# Designing a nanobody against a Streptomyces DUF596 protein

A tryptophan in a loop, just after two aspartates, is the most distinctive residue of this site on a DUF596 domain-containing protein from Streptomyces. Nearby helices add a phenylalanine and several more acidic side chains.

The target sequence is: MKDHLIPLVKEMLIEGEDDWVMVDFLIGVAEEFASPRGEDFRDVSLELLRELLREEVMEIGDLGHTGFEPWPLGVDDSVARFKEGCESHDWDPMGALWWLANTEKGARWLENIH

The starting binder is this nanobody: QVQLQESGGGLVQPGGSLRLSCAASGFTFSDKSMYWVRQAPEKGLEWVSVIYARRGFIYYADSVKGRFTVSRDNAKNTLYLQMNSLKPEDAAQYYCAKDLKGVFLGNPNVRGQGTQVTVSS

Computed backbone of the complex, before any changes:
Amino acid sequence: MKDHLIPLVKEMLIEGEDDWVMVDFLIGVAEEFASPRGEDFRDVSLELLRELLREEVMEIGDLGHTGFEPWPLGVDDSVARFKEGCESHDWDPMGALWWLANTEKGARWLENIH
Amino acid sequence: QVQLQESGGGLVQPGGSLRLSCAASGFTFSDKSMYWVRQAPEKGLEWVSVIYARRGFIYYADSVKGRFTVSRDNAKNTLYLQMNSLKPEDAAQYYCAKDLKGVFLGNPNVRGQGTQVTVSS
Repeated sequence: MKDHLIPLVKEMLIEGEDDWVMVDFLIGVAEEFASPRGEDFRDVSLELLRELLREEVMEIGDLGHTGFEPWPLGVDDSVARFKEGCESHDWDPMGALWWLANTEKGARWLENIH
Repeated sequence: QVQLQESGGGLVQPGGSLRLSCAASGFTFSDKSMYWVRQAPEKGLEWVSVIYARRGFIYYADSVKGRFTVSRDNAKNTLYLQMNSLKPEDAAQYYCAKDLKGVFLGNPNVRGQGTQVTVSS
């Protein structure tokens, strides 16, 4: 796991402890990280999502009839789909897009942090 | 015992306003992100708004953006939804919830009984 992303990953997993987390929250976390560093929040958002999926601590998916429905895509395809959706909403989806859910691995990772 | 009680629903004309309240007890309210969801007859549940406990991020479903405002008073353990410019398609039973996943899975312990909003000309 990349050291500079650890605080952001932790924030995502804490928010996801008992509930699904909308991608808007991820974008907001990325904006707060990026702004004081003069970084592009869109790039930080993509990097954060890639890390969450690559480390298998969260899944991304749709909010369907039965609740959270994870995408059957690999990491690169998922990040590409997320990027396209964000761009078509000017990076302000306002609940129109997708959700994130903690995995069992993500829950254990969070429990093991001091 | 988790308890959530919605109030403030009623009948309004199109373009009217209502303010919903949700009184919470039985959990540490300030630690929980809170949600508004709604259900119209013969329709599935629809997420309306979230106010996150951490960072205070607030988001709305596209269908209510610019018309609805969620807020919370942690000292009073109360969640609010100010609804302006109401439309007939906003008519629904409105629920507050401490857990969106639980609401979709049918867990009655994470939401209230709801309050009815009716919009008619």

All structures and outcomes here are computed rather than measured, and real binding may differ. Numbering runs sequentially along each chain and follows no antibody scheme. Each variant changes the binder loops (CDR1, CDR2 or CDR3) of the running best, which at first is the starting design.

1. Would you agree that Arg54→Asn with Tyr59→Lys makes a better binder? The prediction disagrees: it binds worse. In the starting CDR2, Arg54 forms a salt bridge with target Glu11, while binder Tyr59 rests against target Met22 and Asp24 and hydrogen-bonds to the latter's backbone. The variant has no reliable placement on the target, so we cannot tell what its new side chains do.

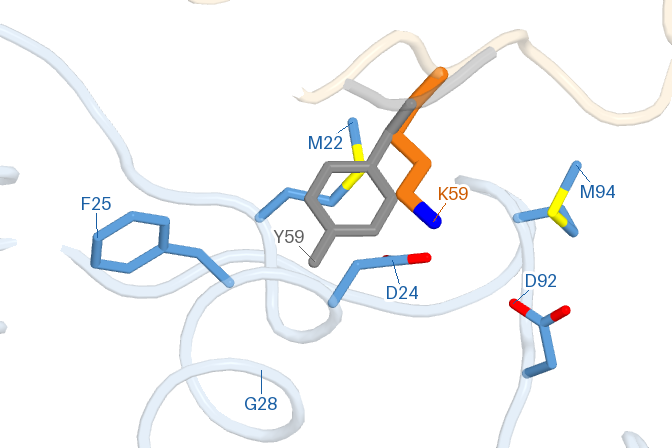
Tyr59→Lys is shown with the old side chain gray, the new one orange and target residues, including Met22 and Asp24, blue. Dashes in these pictures mark polar contacts in a single prediction; a bond that most other predictions lack is treated as absent in the text.

2. If the running best acquires Arg55→Tyr and Leu100→Ile, which way does binding move? Upward, by prediction, and both changes carry forward. Binder Tyr55 gives up arginine's salt bridges to target Glu11 and Glu32, but lies against both and Phe25, and hydrogen-bonds to Glu11. In CDR3, Ile100 keeps the backbone hydrogen bond to target Asp19 and reaches target Trp20 as well as Trp99. Closer packing may outweigh the lost charge pairing.

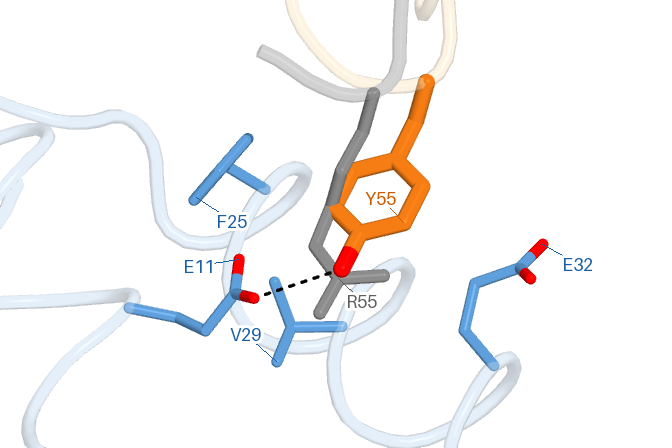
Arg55→Tyr is shown with target Glu11, Phe25, Val29 and Glu32.

3. Before Tyr55→Phe and Asp99→Asn go on the order sheet, do they hurt binding? No, they are predicted to help, and this variant becomes the running best. Binder Phe55 loses the hydrogen bond to target Glu11 but adds contact with nonpolar Val29. In CDR3, Asp99 holds a negative charge near target Asp19, whereas neutral Asn99 hydrogen-bonds to the backbone of target Asp18. Either reduced repulsion or better packing could explain the gain.

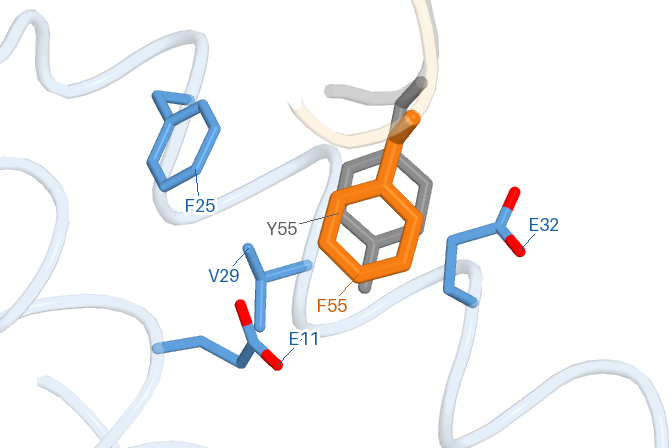
Tyr55→Phe is shown with target Glu11, Phe25, Val29 and Glu32.

4. Is it fair to claim that Phe55→Gly with Asn99→Asp beats the running best? No, modelled binding is far worse. Glycine has no side chain to replace the ring lying on target Glu11, Phe25, Val29 and Glu32. Binder Asp99 also gives up the hydrogen bond to target Asp18 and returns a like charge beside Asp19. Both losses plausibly matter.

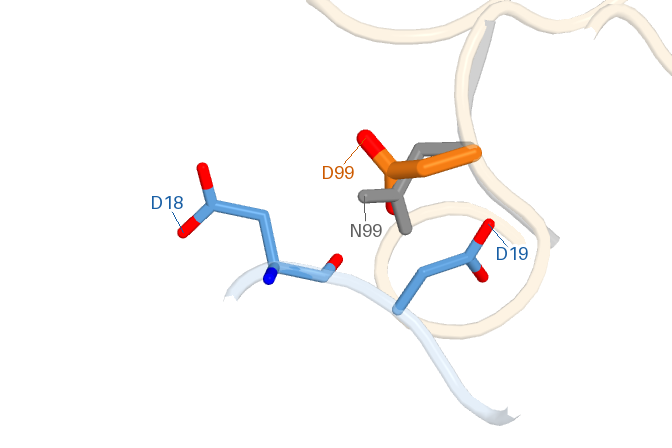
Asn99→Asp is shown beside target Asp18 and Asp19.

5. Suppose the running best takes Phe55→Trp and Lys101→Val: where does binding go? Sharply downward, in the prediction. Binder Trp55 still meets target Glu11, Val29 and Glu32 but loses Phe25, so the larger ring may fit less well. In CDR3, Val101 keeps lysine's contacts with target Asp19 and Trp20, yet removes a positive charge that may suit this acidic loop.

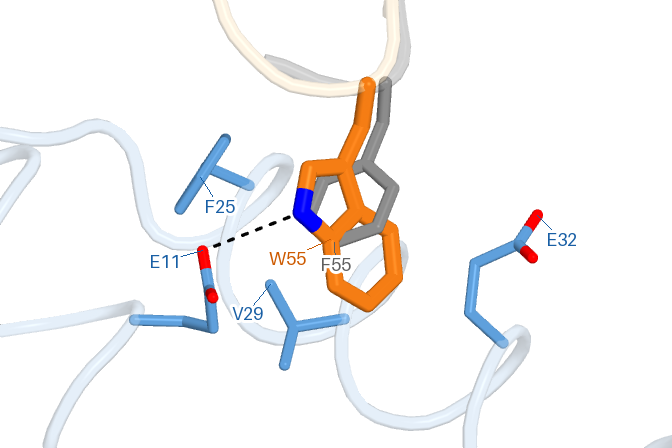
Phe55→Trp is shown with target Glu11, Phe25, Val29 and Glu32.

6. Would ordering Tyr59→Pro with Ile100→Pro cost any binding? Yes, it is expected to suffer badly. Binder Pro59 touches target Met22 and Met94 but lets go of Asp24. Binder Pro100 only grazes target Asp19 and Trp20, and the backbone hydrogen bond disappears, as one might expect from a residue with no amide hydrogen. Binder Ser33 and Tyr52 lose hydrogen bonds too, suggesting a wider disturbance.

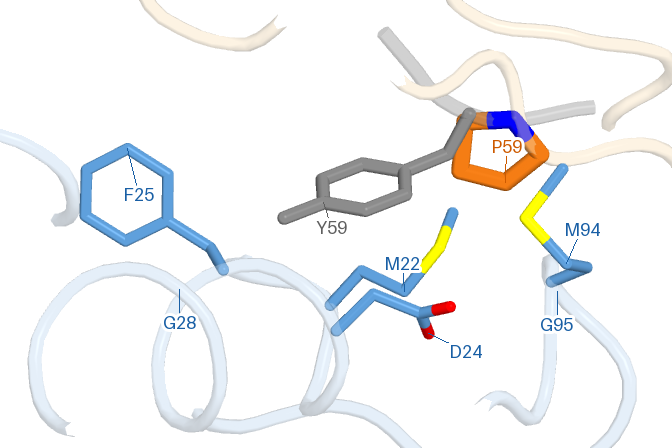
Tyr59→Pro is shown among target residues including Met22, Asp24 and Met94.

7. Do you agree that Asn99→Asp with Ile100→Leu improves on the running best? The computed answer is no: it binds far worse. Binder Asp99 again puts its charge near target Asp19, and binder Leu100 keeps target Trp99 but loses Trp20. Since binder Phe55 stays in place, this result shows that the CDR3 pair matters in itself, though it does not separate the two positions.

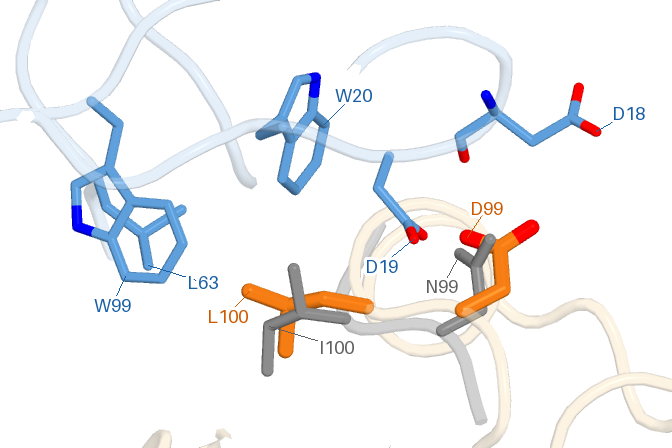
Ile100→Leu and Asn99→Asp are shown with target Asp18, Asp19, Trp20, Leu63 and Trp99.

8. Imagine adding Ser33→Tyr and Asn109→Asp: which direction does binding take? Upward, the prediction says, and both changes join the running best. In CDR1, Tyr33 packs against target Glu15 where serine makes a hydrogen bond. Binder position 109 has no lasting target contact before or after. Elsewhere, binder Tyr35 and Tyr52 lose hydrogen bonds, while the backbone of binder Leu45 gains one to target His65 and binder Arg54 pairs with target Glu32. The benefit may come from this broader resettling.

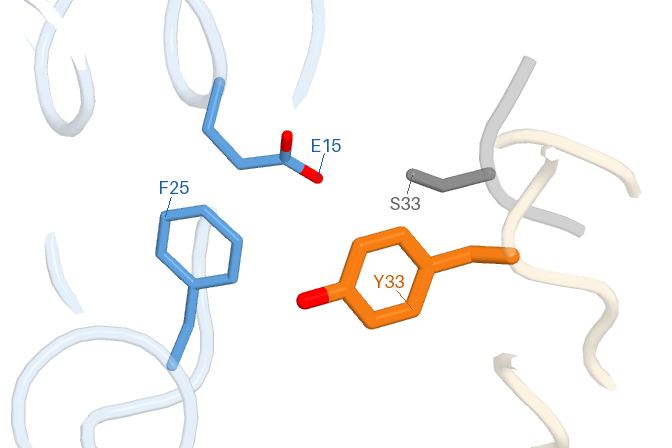
Ser33→Tyr is shown with target Glu15 and Phe25.

9. Before we order Tyr52→Phe with Phe57→Met, is there a penalty? No, the pair is predicted to be essentially neutral, and the running best stays. Binder Phe52 leans on target Phe25 just as tyrosine does, so the hydroxyl seems dispensable here. Binder Met57 trades contact with target Asp24 and Phe25 for Met22, perhaps an even exchange.

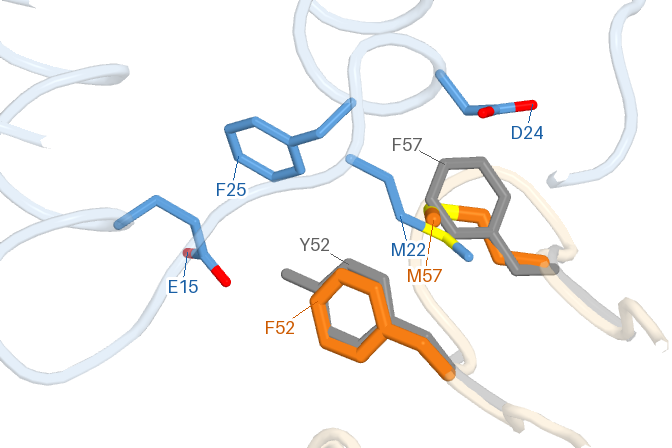
Phe57→Met and Tyr52→Phe are shown with target Glu15, Met22, Asp24 and Phe25.

10. Someone claims that Val50→Tyr with Ile100→Phe gives a better binder: do you agree? The prediction says otherwise, and by a wide margin. In the running best, Val50 touches target Met22, and binder Ile100 fits against target Trp20 and Trp99. The larger rings may crowd these spots, but the variant finds no trustworthy binding arrangement, so its contacts cannot confirm that.

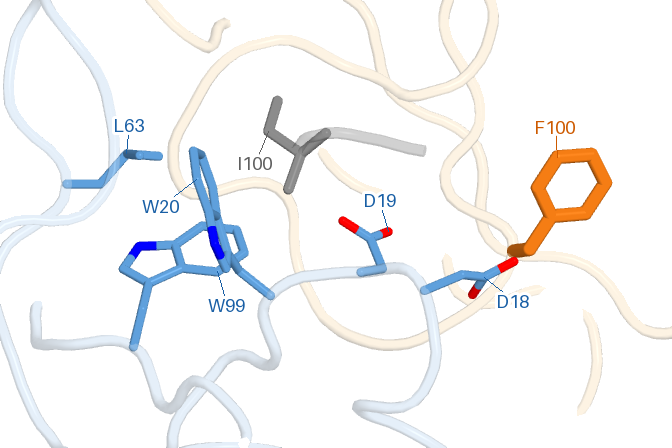
Ile100→Phe is shown with the variant laid onto the earlier design's pose, near target Asp19, Trp20 and Trp99.

11. Were the running best to gain Val50→Tyr and Tyr59→Lys, how would binding respond? It is predicted to fall steeply. Binder Tyr50 still touches target Met22. Binder Lys59 forms salt bridges with target Asp24 and Asp92 and keeps Met94, but loses tyrosine's packing against Met22, Asp24 and Gly95. The hydrogen bond to target His65 also goes. New charge pairs apparently cannot offset the lost ring, the added bulk at binder position 50, or both.

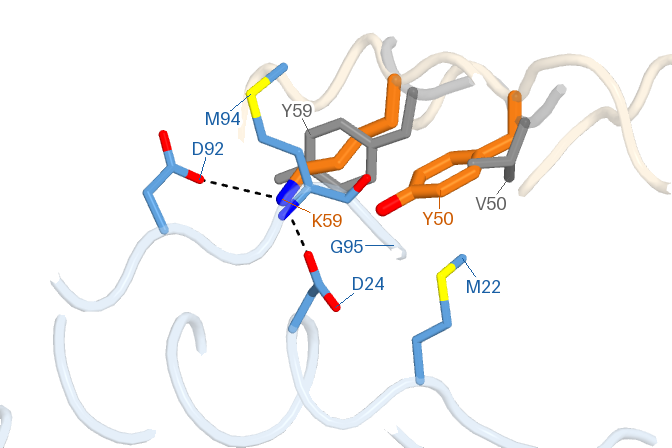
Tyr59→Lys and Val50→Tyr are shown with target Met22, Asp24, Asp92, Met94 and Gly95.

12. If Tyr33→Asp and Phe55→Gly go into the order, does binding suffer? Yes, severely, according to the prediction. Binder Asp33 sets a negative charge beside target Glu15 in place of a packed ring. Binder Gly55 abandons the target helix at Phe25, Gly28, Val29 and Glu32, and binder Phe57 also loses its hold on that helix. Repulsion and lost packing probably add up.

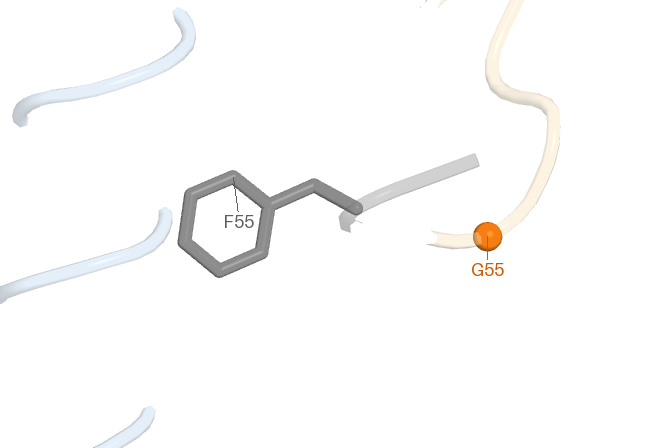
Phe55→Gly is shown with the old binder laid onto the new pose and no target residue close enough to draw.

13. Would you back the claim that Phe55→Gly with Asn99→Asp improves the running best now that it carries Tyr33 and Asp109? The prediction does not: binding is again far worse. Binder position 55 loses the target helix, and binder Asp99 faces the like charge of target Asp19. Binder Arg54 also loses its salt bridges. The newer residues do not appear to make this pair dispensable.

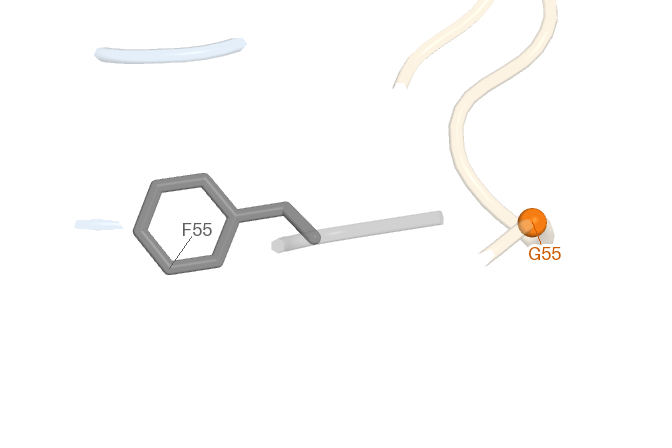
Phe55→Gly appears with the old binder overlaid on the new pose, where no target residue is near enough to show.

14. What happens to binding if this running best acquires Asn99→Asp and Ile100→Leu? It is expected to move downward. Binder Asp99 exchanges the hydrogen bond to target Asp18 for a like charge near Asp19, and binder Leu100 misses target Trp20. The drop is milder than in variant 7, possibly cushioned by a new hydrogen bond from binder Tyr33 to target Glu15.

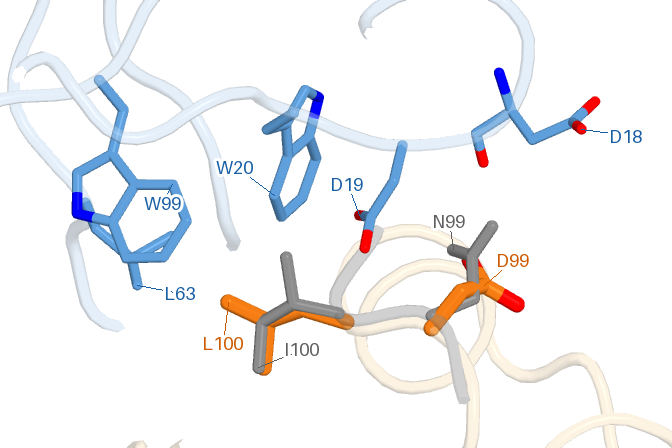
Ile100→Leu and Asn99→Asp appear beside target Asp18, Asp19, Trp20, Leu63 and Trp99.

15. Before Phe55→Tyr and Ile100→Leu are ordered, do they do any harm? Yes, modelled binding suffers. Binder Tyr55 gains a hydrogen bond to target Glu32 but loses Val29, which may favor the less polar ring. Binder Leu100 keeps the same partners as isoleucine this time, including target Trp20, so any cost at that position is not evident from the contacts.

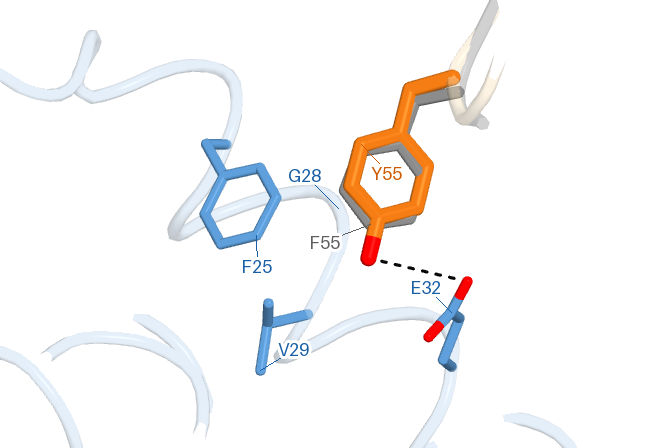
Phe55→Tyr is shown with target Phe25, Gly28, Val29 and Glu32.

16. Agree or disagree: Ile100→Tyr with Lys101→Trp outdoes the running best? Disagree, since predicted binding is far worse. Both residues keep their backbone hydrogen bonds to target Asp19, while the tyrosine adds target Leu63 and the tryptophan adds target Asp18. However, binder Phe104, Trp47 and Leu45 lose target Leu63, Met22 and His65, respectively. The bulky rings may win local contact by displacing other parts of the binder.

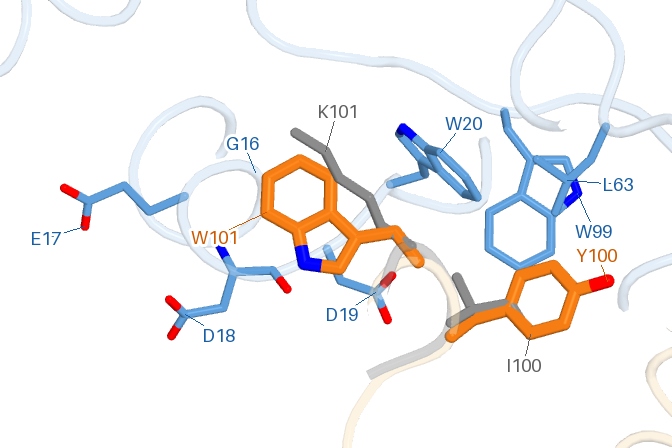
Lys101→Trp and Ile100→Tyr are shown among target residues including Asp18, Asp19, Trp20, Leu63 and Trp99.

17. Picture the running best with Phe57→Pro and Ile100→Asn: which way does binding shift? Far downward, by prediction. The changes remove a ring from target Asp24 and Phe25 and a nonpolar side chain from target Trp20 and Trp99. Proline may distort CDR2, and polar asparagine may suit the tryptophans poorly, but there is no dependable model of this complex to check either idea.

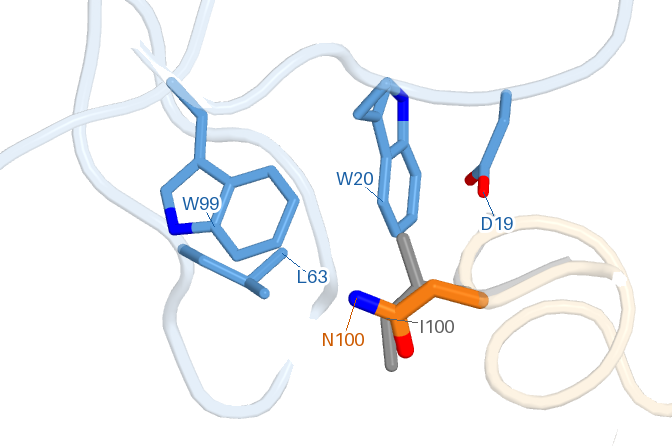
Ile100→Asn is shown with target Asp19, Trp20, Leu63 and Trp99.

18. Would putting Tyr33→Ser and Phe55→Gly on the order sheet hurt binding? Yes, the computed loss is large. Binder Ser33 only brushes target Glu15, and binder Gly55 makes no lasting contact where phenylalanine covers the target helix. No acidic residue is introduced this time, so lost packing, perhaps with a looser CDR2, is the likelier explanation.

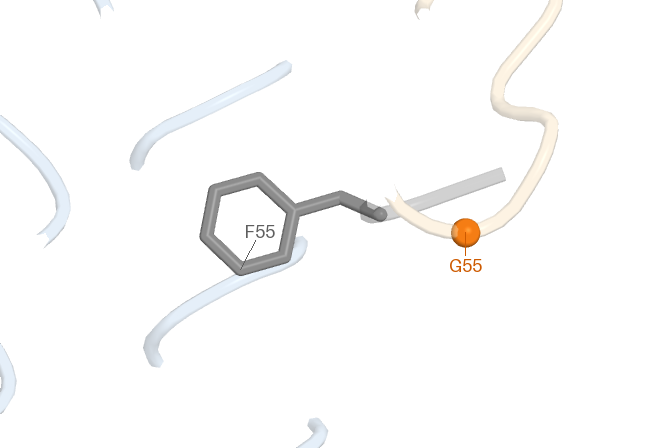
Phe55→Gly is shown with the old binder placed on the new pose and no target residue within drawing range.

The overall best is variant 8, predicted to bind far better than the starting design, with a confidently modelled interface. Relative to the start, it carries Ser33→Tyr, Arg55→Phe, Asp99→Asn, Leu100→Ile and Asn109→Asp.

Its sequence is: QVQLQESGGGLVQPGGSLRLSCAASGFTFSDKYMYWVRQAPEKGLEWVSVIYARFGFIYYADSVKGRFTVSRDNAKNTLYLQMNSLKPEDAAQYYCAKNIKGVFLGNPDVRGQGTQVTVSS

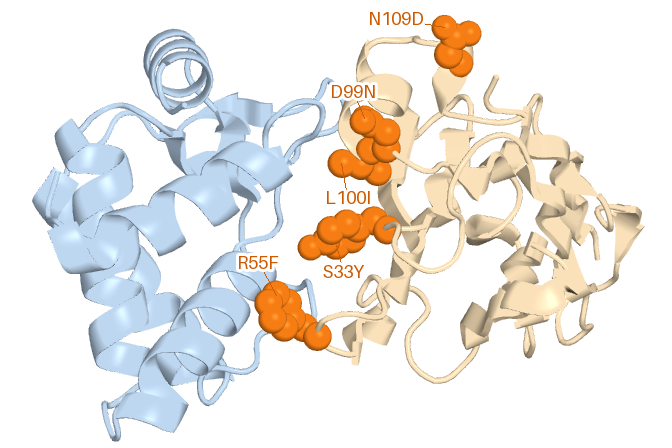
The whole final complex is shown with the target pale blue, the binder pale orange and side chains that differ from the start as orange spheres.

So what does this target want from a binder? The changes all come in pairs, so preferences at single positions are inferences. Along the target helix bearing Phe25 and Val29, the predictions favor phenylalanine at binder position 55, with binder Arg54 pairing with target Glu11 and Glu32. They also favor binder Tyr33 against target Glu15, and binder Val50 and Tyr59 around target Met22. Binder positions 52 and 57 tolerate a conservative nonpolar exchange, while the contacts give binder Asp109 no clear role.

At the target loop from Asp18 to Trp20, the predictions favor a neutral hydrogen-bonding asparagine at binder position 99, a compact nonpolar isoleucine at 100 and the original lysine at 101. This stretch of binder backbone holds target Asp19, and binder Phe104, which no variant changes, also covers target Trp20.

The predictions disfavor variants that put acids near target Glu15 or Asp19, glycine or tryptophan at binder position 55, prolines at the interface, or bulky rings at binder positions 50, 100 and 101. Although the site is acidic, they tend to reward well-fitted packing and the removal of like charges more than additional salt bridges.